# Designing an antibody Fv against a CATRA-Associated Small Protein domain-containing protein

The target was a CATRA-Associated Small Protein domain-containing protein from Pseudonocardiaceae.

Target sequence: MLEREARNDALDVLDDLLGWELPSDRWPEVSARLTALAAAVRANDSAGVTAATVQLELISPLMGPGMGKEPTVPPTDAVREQQAEIVDSLRDKPDDDHPRTG

Starting Fv, with heavy (H:) and light (L:) chains each numbered sequentially: VH: QVQLVQSGAELKKPGSSVKVSCKASGYNFNIREVNWVKQAPGQGLEWIGRIMRVVLIPHYNQDFKDKATLTVDKSTNTAYMELSSLRSEDTAVYYCARLHQFRPSDWGQGTLVTVSS VL: DIQMTQSPSTLSASVGDRVTITCKASENIYKKLSWYQQKPGKAPKLLIYGASNLHTGVPSRFSGSGSGTDFTLTISSLQPDDFATYYCGQIYSVNSTFGQGTKVEVK

This is the structural model for those sequences.
Amino acid sequence: MLEREARNDALDVLDDLLGWELPSDRWPEVSARLTALAAAVRANDSAGVTAATVQLELISPLMGPGMGKEPTVPPTDAVREQQAEIVDSLRDKPDDDHPRTG
Amino acid sequence: QVQLVQSGAELKKPGSSVKVSCKASGYNFNIREVNWVKQAPGQGLEWIGRIMRVVLIPHYNQDFKDKATLTVDKSTNTAYMELSSLRSEDTAVYYCARLHQFRPSDWGQGTLVTVSS
Amino acid sequence: DIQMTQSPSTLSASVGDRVTITCKASENIYKKLSWYQQKPGKAPKLLIYGASNLHTGVPSRFSGSGSGTDFTLTISSLQPDDFATYYCGQIYSVNSTFGQGTKVEVK
Repeated sequence: MLEREARNDALDVLDDLLGWELPSDRWPEVSARLTALAAAVRANDSAGVTAATVQLELISPLMGPGMGKEPTVPPTDAVREQQAEIVDSLRDKPDDDHPRTG
Repeated sequence: QVQLVQSGAELKKPGSSVKVSCKASGYNFNIREVNWVKQAPGQGLEWIGRIMRVVLIPHYNQDFKDKATLTVDKSTNTAYMELSSLRSEDTAVYYCARLHQFRPSDWGQGTLVTVSS
Repeated sequence: DIQMTQSPSTLSASVGDRVTITCKASENIYKKLSWYQQKPGKAPKLLIYGASNLHTGVPSRFSGSGSGTDFTLTISSLQPDDFATYYCGQIYSVNSTFGQGTKVEVK
């Protein structure tokens, strides 16, 4: 069972990611970090989820909007699919404040 | 449905400090990033800095790095800006804001900080 | 820091006028520019992001254009609600910066 803060932080960054625009060569880096997040979620590893979420936020446009590279593009279809799968996995895991209902 | 609600006006003496709060209100909304902006009386907008909710690493305008300290309390979903060693030129309205291009952006209502002898 | 210069500083206009405000960046910011509207005693509101994208709920009489260093905000037919001060702001560099503002007032 994942800690509520780890789950909520991951869901926040994953939702934010859908609105990112990054240079096209940065999306493979995002994909790698999503892969690490997915693995931590499957393992119910709250510390791993938090660490992977931090790594994901560090690559966001808000952390480095002045990187200078153009053009920037929205998420690829592959990244959107990775994001959706992780969100579904996080919604299927109960926590203290959001119990699953039938 | 998101509203950024800031703490109330402050009247402070030179040399003191002030801590301004910015809280998201509304259902299921967390502050993801918060920018702080200064507007001195009759003047334009001046960016102070930004802090991200998860990383909690602030980025400062060089002009404010020794003046402002940005923090986030995740448990209360509240961002804070502390201004130290207040002087008369710190008198301004201070805004918290989301300045993200790809999501709805909002500004708090502003907090007037008045520094006078 | 990237300097943002708006023109004009003040503009007198009548309801129905086409209003044009320009913003010039001291270096290439690509399309990382937003336009904001502010009324006295109120917080700024986002109008345009990414130089040309209309924010949800903003009337279609507002439009933005430009890239690189030269940007324009246009109000196709000024309405009474549009008398306000307008700011451009860049979020390309780590230090976001704003133009000095353009006050649109009643002629």

All structures and effects on binding described here were computed, and none was tested experimentally.

## 1. H:V54K, L:Y92N and L:S93N

In terms of predicted binding, combining H:V54K, L:Y92N and L:S93N was a step backward from the starting design. In CDR-H2, H:V54 had nestled among the target's D9, T53, V54 and E57 (target residues carry no prefix), with its backbone hydrogen bonded to E57. In CDR-L3, L:Y92 had rested on G68, while L:S93 had no consistent partner. The candidate could not be placed reliably on the target, so its new contacts were unknown.

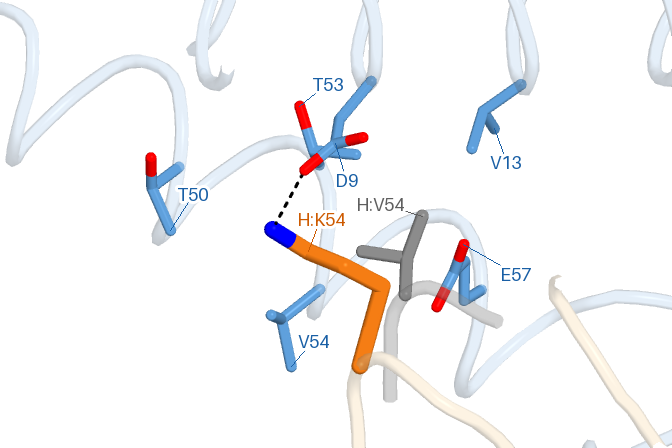
H:V54K near D9, T53, V54 and E57, with the old side chain gray, the new one orange and target residues blue. Throughout, dashed lines are the polar contacts of just the one model drawn; the text goes by what most predictions agree on, which may be fewer bonds.

## 2. H:N30D, L:Y30N and L:I91M

The candidate with H:N30D, L:Y30N and L:I91M was set against the starting design, and its modeled binding was inferior. H:N30 in CDR-H1 had hydrogen bonded to D12, and L:Y30 in CDR-L1 to the G68 backbone while leaning on E70. L:I91 in CDR-L3 had made no lasting contact. No dependable binding geometry emerged. An aspartate facing D12 may have been repelled, but that change was not tried alone.

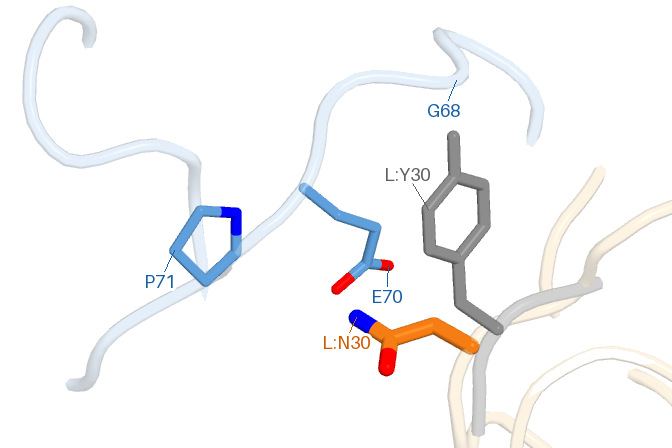
L:Y30N near G68, E70 and P71, with the candidate laid onto the earlier design's pose.

## 3. L:Y30R

With L:Y30R, predicted affinity stayed about level with the starting design. Arginine gave up the tyrosine's contacts but hydrogen bonded to the E70 backbone, and H:V55 gained contact with the target's V54. One backbone bond may simply have replaced another. The change was not kept.

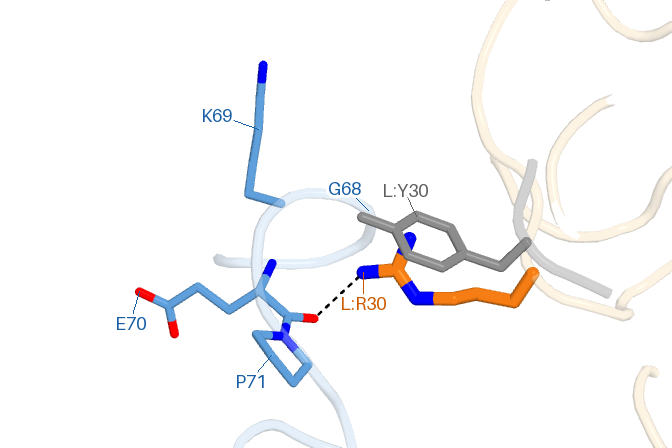
L:Y30R near G68, K69, E70 and P71, with the old binder laid onto the new pose.

## 4. H:R32Q and H:V54A

For computed binding, H:R32Q with H:V54A was a large step backward from the starting design. H:R32 in CDR-H1 had lain against D12 and D16. Glutamine removed a positive charge beside these acids, while alanine offered less surface to fill the space held by H:V54. Either loss could have mattered, but the modeled complex was too uncertain to tell.

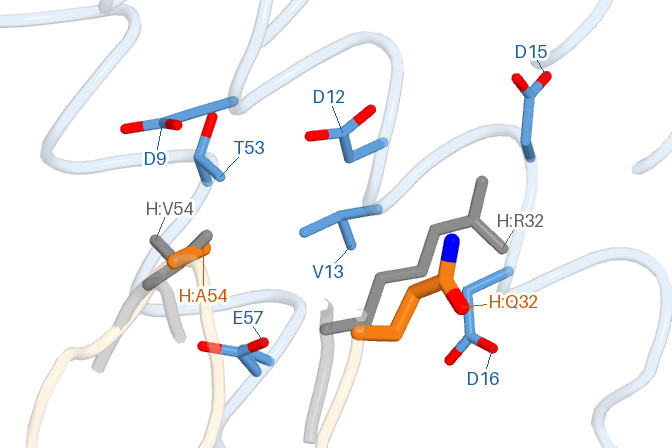
H:V54A and H:R32Q with D9, D12, D16, T53 and E57.

## 5. H:V54K

When H:V54K alone was set against the starting design, its predicted binding was inferior. As with candidate 1, no trustworthy placement was found, so this change was enough to do harm without the light chain changes. A nearby acid does not guarantee that lysine will help: despite D9 and E57, this spot appeared to suit a compact, nonpolar side chain.

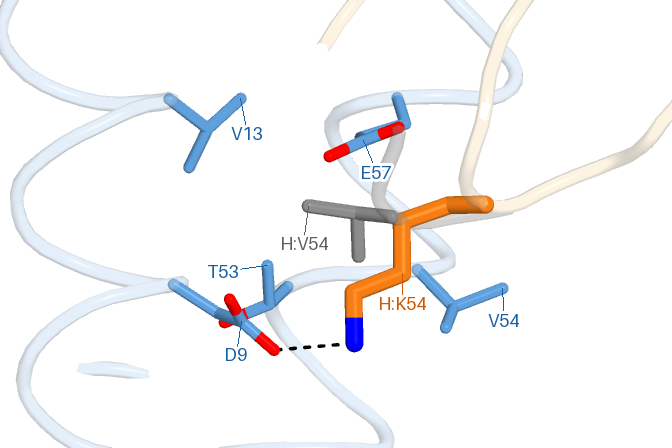
H:V54K among the target's D9, V13, T53, V54 and E57.

## 6. L:Y30P

The L:Y30P candidate's affinity was expected to stay level with the starting design. Proline still lay against E70 but could not donate a hydrogen bond to G68. Together with candidate 3, this suggested that the tyrosine's bond was dispensable. The starting design remained the best so far.

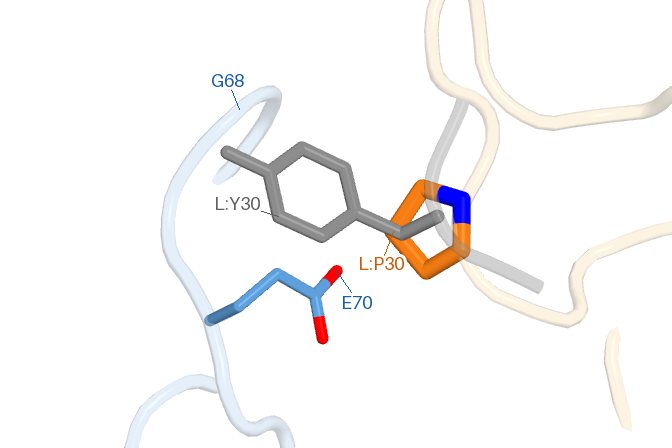
L:Y30P beside G68 and E70.

## 7. H:V55S

In terms of predicted binding, H:V55S was an improvement over the starting design. This CDR-H2 valine had touched E57 and L58. Serine preserved the backbone hydrogen bond to E57 and added one from its hydroxyl, while elsewhere H:R32 lost its close packing with D16. A small hydrogen bond donor probably suited the E57 carboxylate better than a hydrocarbon did. H:V55S was carried forward.

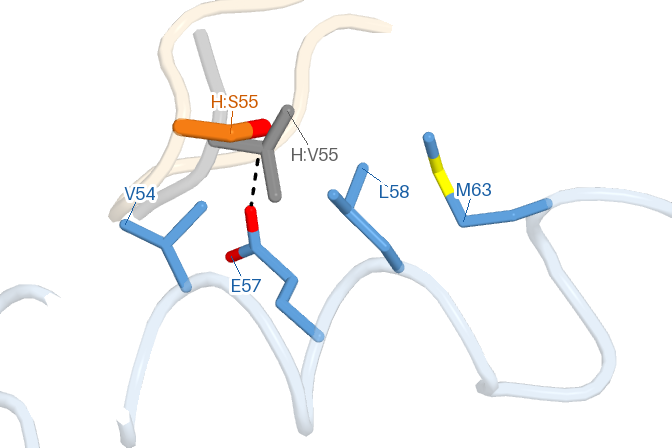
H:V55S with the target's V54, E57, L58 and M63.

## 8. H:R32L and H:V34A

The candidate with H:R32L and H:V34A was compared with the best design so far, and its modeled binding was indistinguishable. In that design, H:R32 formed salt bridges with D12, D15 and D16. Leucine instead fitted against D12, V13 and D16, so nonpolar contact may have compensated for the lost charge pairs. Neither residue at H:34, also in CDR-H1, engaged the target consistently. The pair was not adopted.

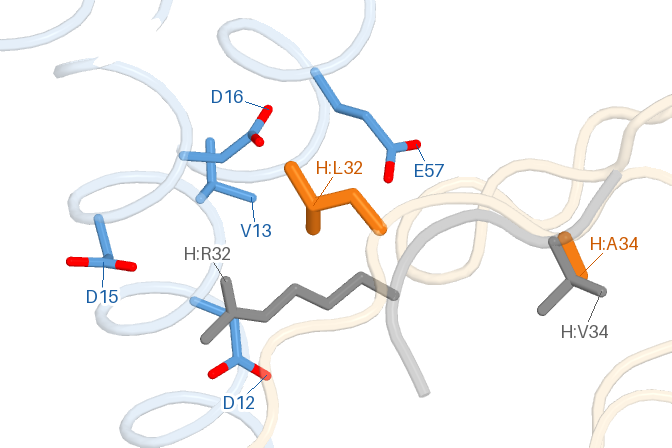
H:R32L and H:V34A with D12, V13, D15 and D16.

## 9. H:E33V and H:M52Y

For predicted binding, H:E33V with H:M52Y was a large improvement over the best design so far. H:E33 in CDR-H1 had touched L62 but held a negative charge close to D16, whereas valine made no persistent contact. In CDR-H2, tyrosine retained the methionine's contacts with E57 and M63, though not L62.

Elsewhere, H:R32 settled against D15 and D16, and H:H100 gained a hydrogen bond to D15, while H:R50 let go of L62 and H:V54 of T53. Relief of charge repulsion was a plausible explanation, although the tyrosine's share could not be separated. Both changes were carried forward.

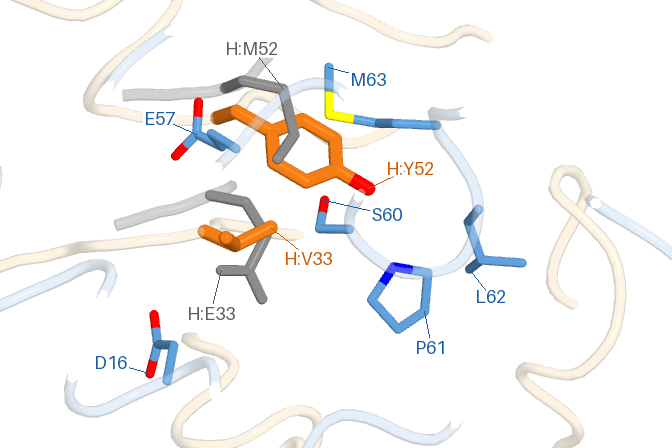
H:M52Y and H:E33V with D16, E57, L62 and M63.

## 10. H:R32K, H:R53Y and H:S55T

With H:R32K, H:R53Y and H:S55T, computed affinity sank far below the best design so far. H:R32 had paired with D12, D15 and D16, and H:R53 in CDR-H2 with D9 and D12, while H:S55 had bonded to E57. The candidate had no well-defined position on the target. Tyrosine could not replace the H:R53 salt bridges, but the two more conservative changes might also have hurt.

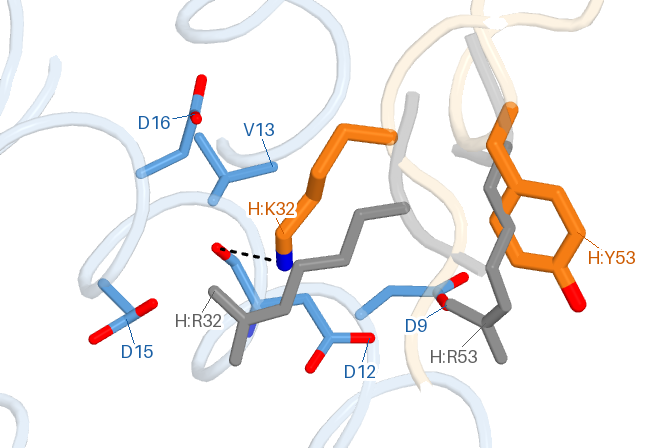
H:R32K and H:R53Y with D9, D12, D15 and D16.

## 11. H:R32G, H:H59N and L:I91R

Set against the best design so far, the candidate with H:R32G, H:H59N and L:I91R had far inferior predicted binding. Glycine lost the arginine's salt bridges and only grazed D12. H:H59N removed a CDR-H2 contact with M63, and L:91 stayed at the fringe of L62.

The bonds from H:N30 and H:R53 to D12 and from H:H100 to D15 also disappeared, although H:V54 and H:F102 gained contacts. Removing the side chain at H:32 may have loosened the hold on this whole acidic helix.

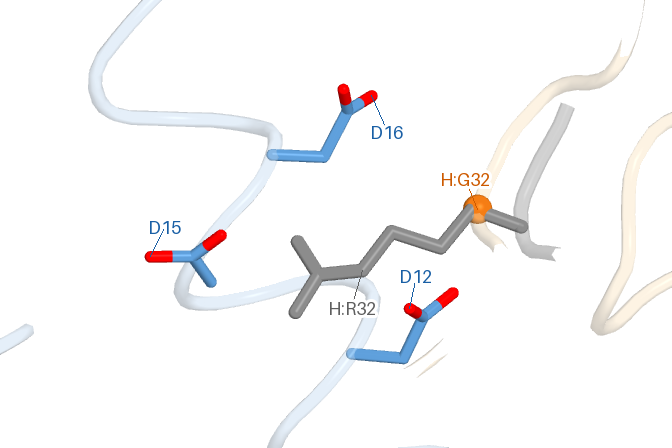
H:R32G facing D12, D15 and D16.

## 12. H:H100R and L:I91L

The expected affinity with H:H100R and L:I91L stayed level with the best design so far. In CDR-H3, arginine turned a hydrogen bond with D15 into a salt bridge, while L:91 still only brushed L62. H:R50 and H:F102 gained contacts as L:Y92 and L:V94 lost some. These shifts may have canceled out, and a salt bridge often adds little once the cost of displacing water is paid. Neither change was kept.

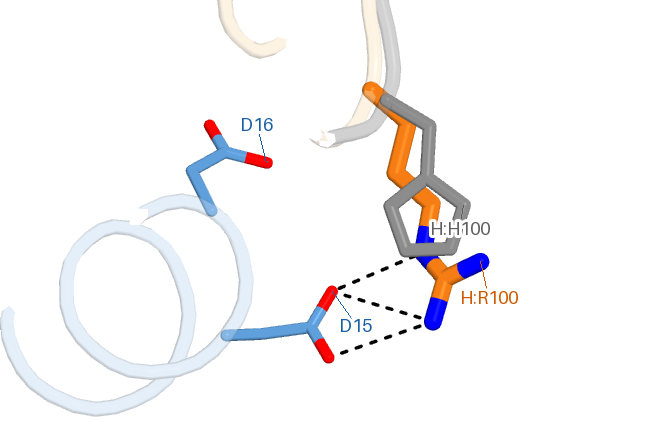
H:H100R beside D15 and D16.

## 13. H:F102S

In terms of modeled binding, H:F102S was neither a gain nor a loss relative to the best design so far. There, the CDR-H3 phenylalanine rested on P61 and L62, whereas serine only skimmed G19, W20 and P61. The ring apparently contributed less than its contacts implied. The change was not adopted.

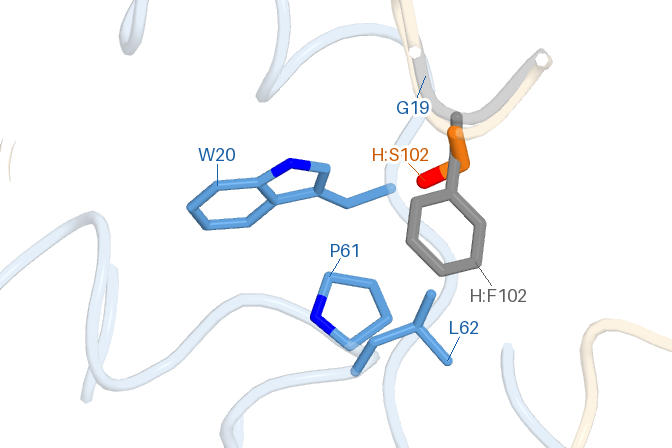
H:F102S with G19, W20, P61 and L62.

## 14. H:R32L, H:F102M and L:Y30N

The candidate with H:R32L, H:F102M and L:Y30N was set against the best design so far, and its predicted binding was superior. Leucine again exchanged salt bridges for a fit against D12, V13 and D16. The flexible methionine reached W20 as well as P61 and L62, while L:N30 scarcely met E70. L:K32 gained a salt bridge to E21, H:R50 regained L62, and H:V54 traded V13 for T53. Packing was lost between H:N30 and D12 and between L:Y92 and E70.

Better nonpolar fit and the new salt bridge may have helped, but no single change could be credited. H:R32L had appeared in a neutral candidate and L:Y30N in an inferior one, each in different company. All three were carried forward.

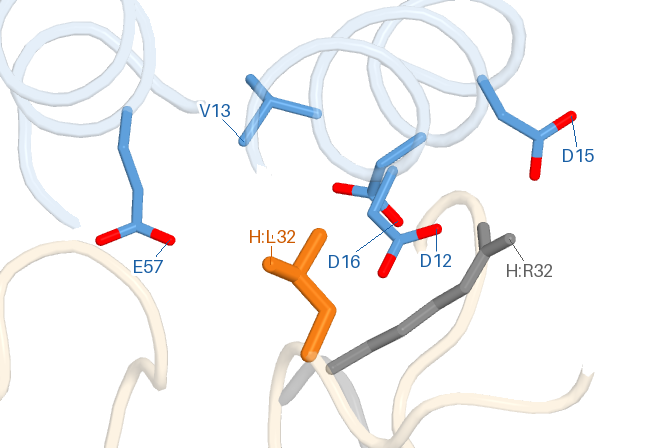
H:R32L with D12, V13, D15 and D16.

## 15. H:L32F, H:Y52L and L:K32Q

With H:L32F, H:Y52L and L:K32Q, predicted affinity sank below the best design so far. Phenylalanine met the same residues as H:L32, but H:L52 lost M63 while keeping E57. In CDR-L1, glutamine forfeited the lysine's salt bridge to E21 and hydrogen bond to T72. L:Y92 also stopped resting on G68. These losses probably outweighed the new contacts that H:V33 and H:L99 made with L62.

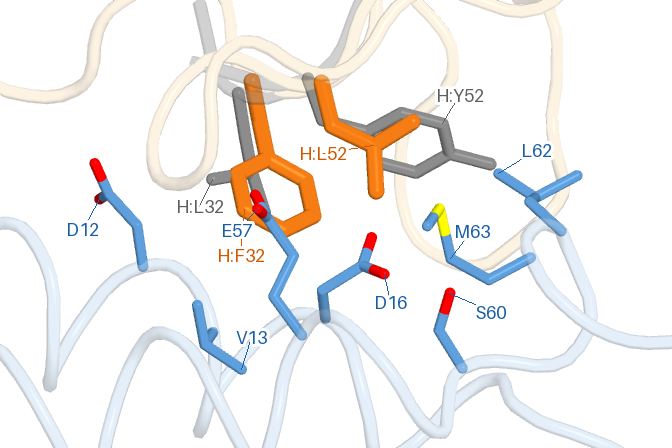
H:L32F and H:Y52L with D12, V13, D16, E57 and M63.

## 16. H:N30T

For computed binding, H:N30T was neither a gain nor a loss relative to the best design so far. The asparagine by then made only glancing contact with D12, and threonine restored a hydrogen bond. That bond may have been worth little more than the bonds to water it replaced. H:N30 was retained.

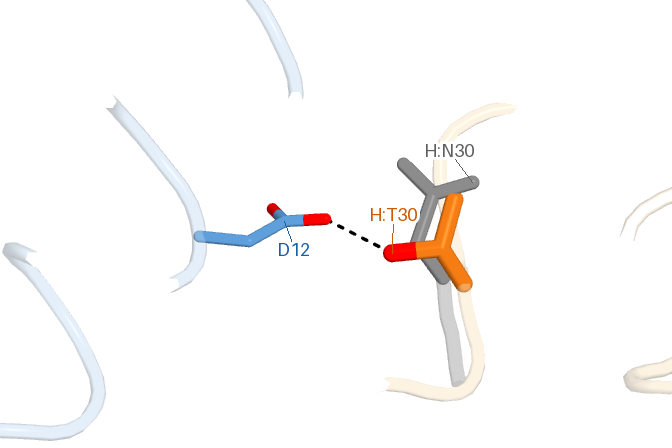
H:N30T beside D12.

## 17. H:N30S, H:P104L and L:S96T

Compared with the best design so far, the candidate with H:N30S, H:P104L and L:S96T was indistinguishable in predicted binding. Serine, like threonine, hydrogen bonded to D12. H:104 in CDR-H3 and L:96 in CDR-L3 had no regular target partner before or after. L:N30 gained a hydrogen bond to E70, but H:Q101 lost one to D15 and H:R50 left L62, perhaps an even trade. None of the changes was kept.

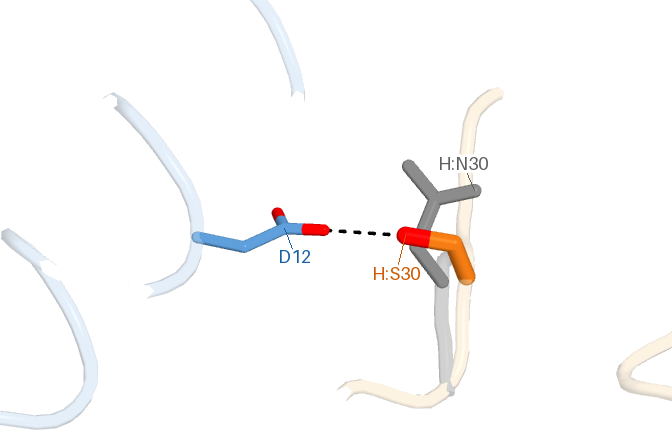
H:N30S beside D12.

## 18. H:R53Q, H:S55N and L:Y92F

With H:R53Q, H:S55N and L:Y92F, expected affinity sank far below the best design so far. The changes removed the charge that paired with D9 and D12, replaced the serine that bonded to E57, and deleted the tyrosine hydroxyl at a position bonded to the G68 backbone. The complex could not be modeled with confidence. As in candidate 10, H:53 and H:55 changed together, so their roles remained entangled.

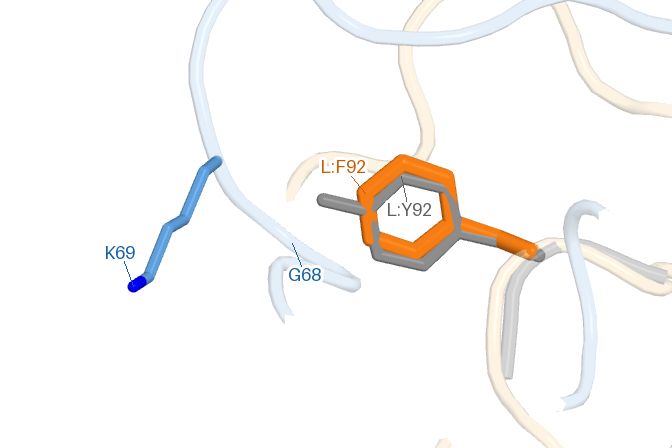
L:Y92F near G68 and K69, with the candidate laid onto the earlier design's pose.

## What the predictions favored

Candidate 14 was the best design overall, with a confidently modeled interface and far better predicted binding than the start. It carried H:R32L, H:E33V, H:M52Y, H:V55S, H:F102M and L:Y30N.

Final sequence: VH: QVQLVQSGAELKKPGSSVKVSCKASGYNFNILVVNWVKQAPGQGLEWIGRIYRVSLIPHYNQDFKDKATLTVDKSTNTAYMELSSLRSEDTAVYYCARLHQMRPSDWGQGTLVTVSS VL: DIQMTQSPSTLSASVGDRVTITCKASENINKKLSWYQQKPGKAPKLLIYGASNLHTGVPSRFSGSGSGTDFTLTISSLQPDDFATYYCGQIYSVNSTFGQGTKVEVK

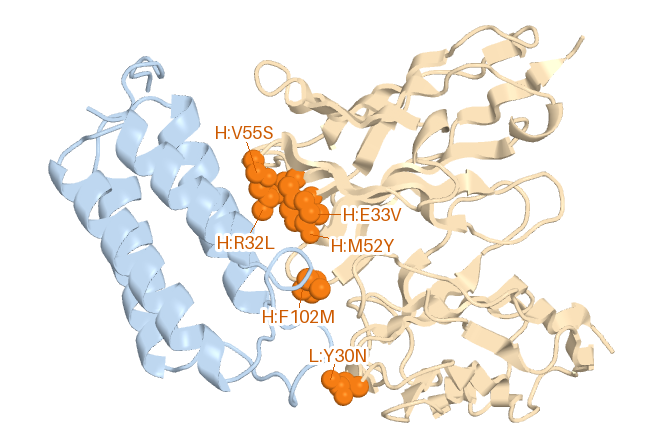
The whole final complex, with the target pale blue, the binder pale orange and side chains that differ from the start as orange spheres.

The predictions favored a binder that met this acidic target with both polar partners and close nonpolar fit. CDR-H2 carried much of the interface: a positive H:R53 for D9 and D12, a compact hydrophobic H:V54, a small hydroxyl at H:S55 for E57, and an aromatic H:Y52 against E57 and M63. Of these, only the preferences at H:54 and H:55 were shown by single changes. At H:32, leucine or arginine served to cover the helix around D12 and D16, and the best designs had an uncharged residue next door at H:33.

Around this center, framework H:K74 paired with E5 and D9, H:H100 and H:Q101 hydrogen bonded to D15, and H:M102 lay against W20, P61 and L62. The light chain held the target's loops through a positive L:K32 at E21 and T72, L:Y92 at G68 and L:V94 at M67. L:30 and H:102 tolerated quite different side chains, and an extra hydrogen bond from H:30 brought no clear gain.

The predictions argued against lysine at H:54. On the less direct evidence of combined changes, they also disfavored acidic residues facing D12 or D16, glycine at H:32, and giving up the positive charge of H:R53 or L:K32.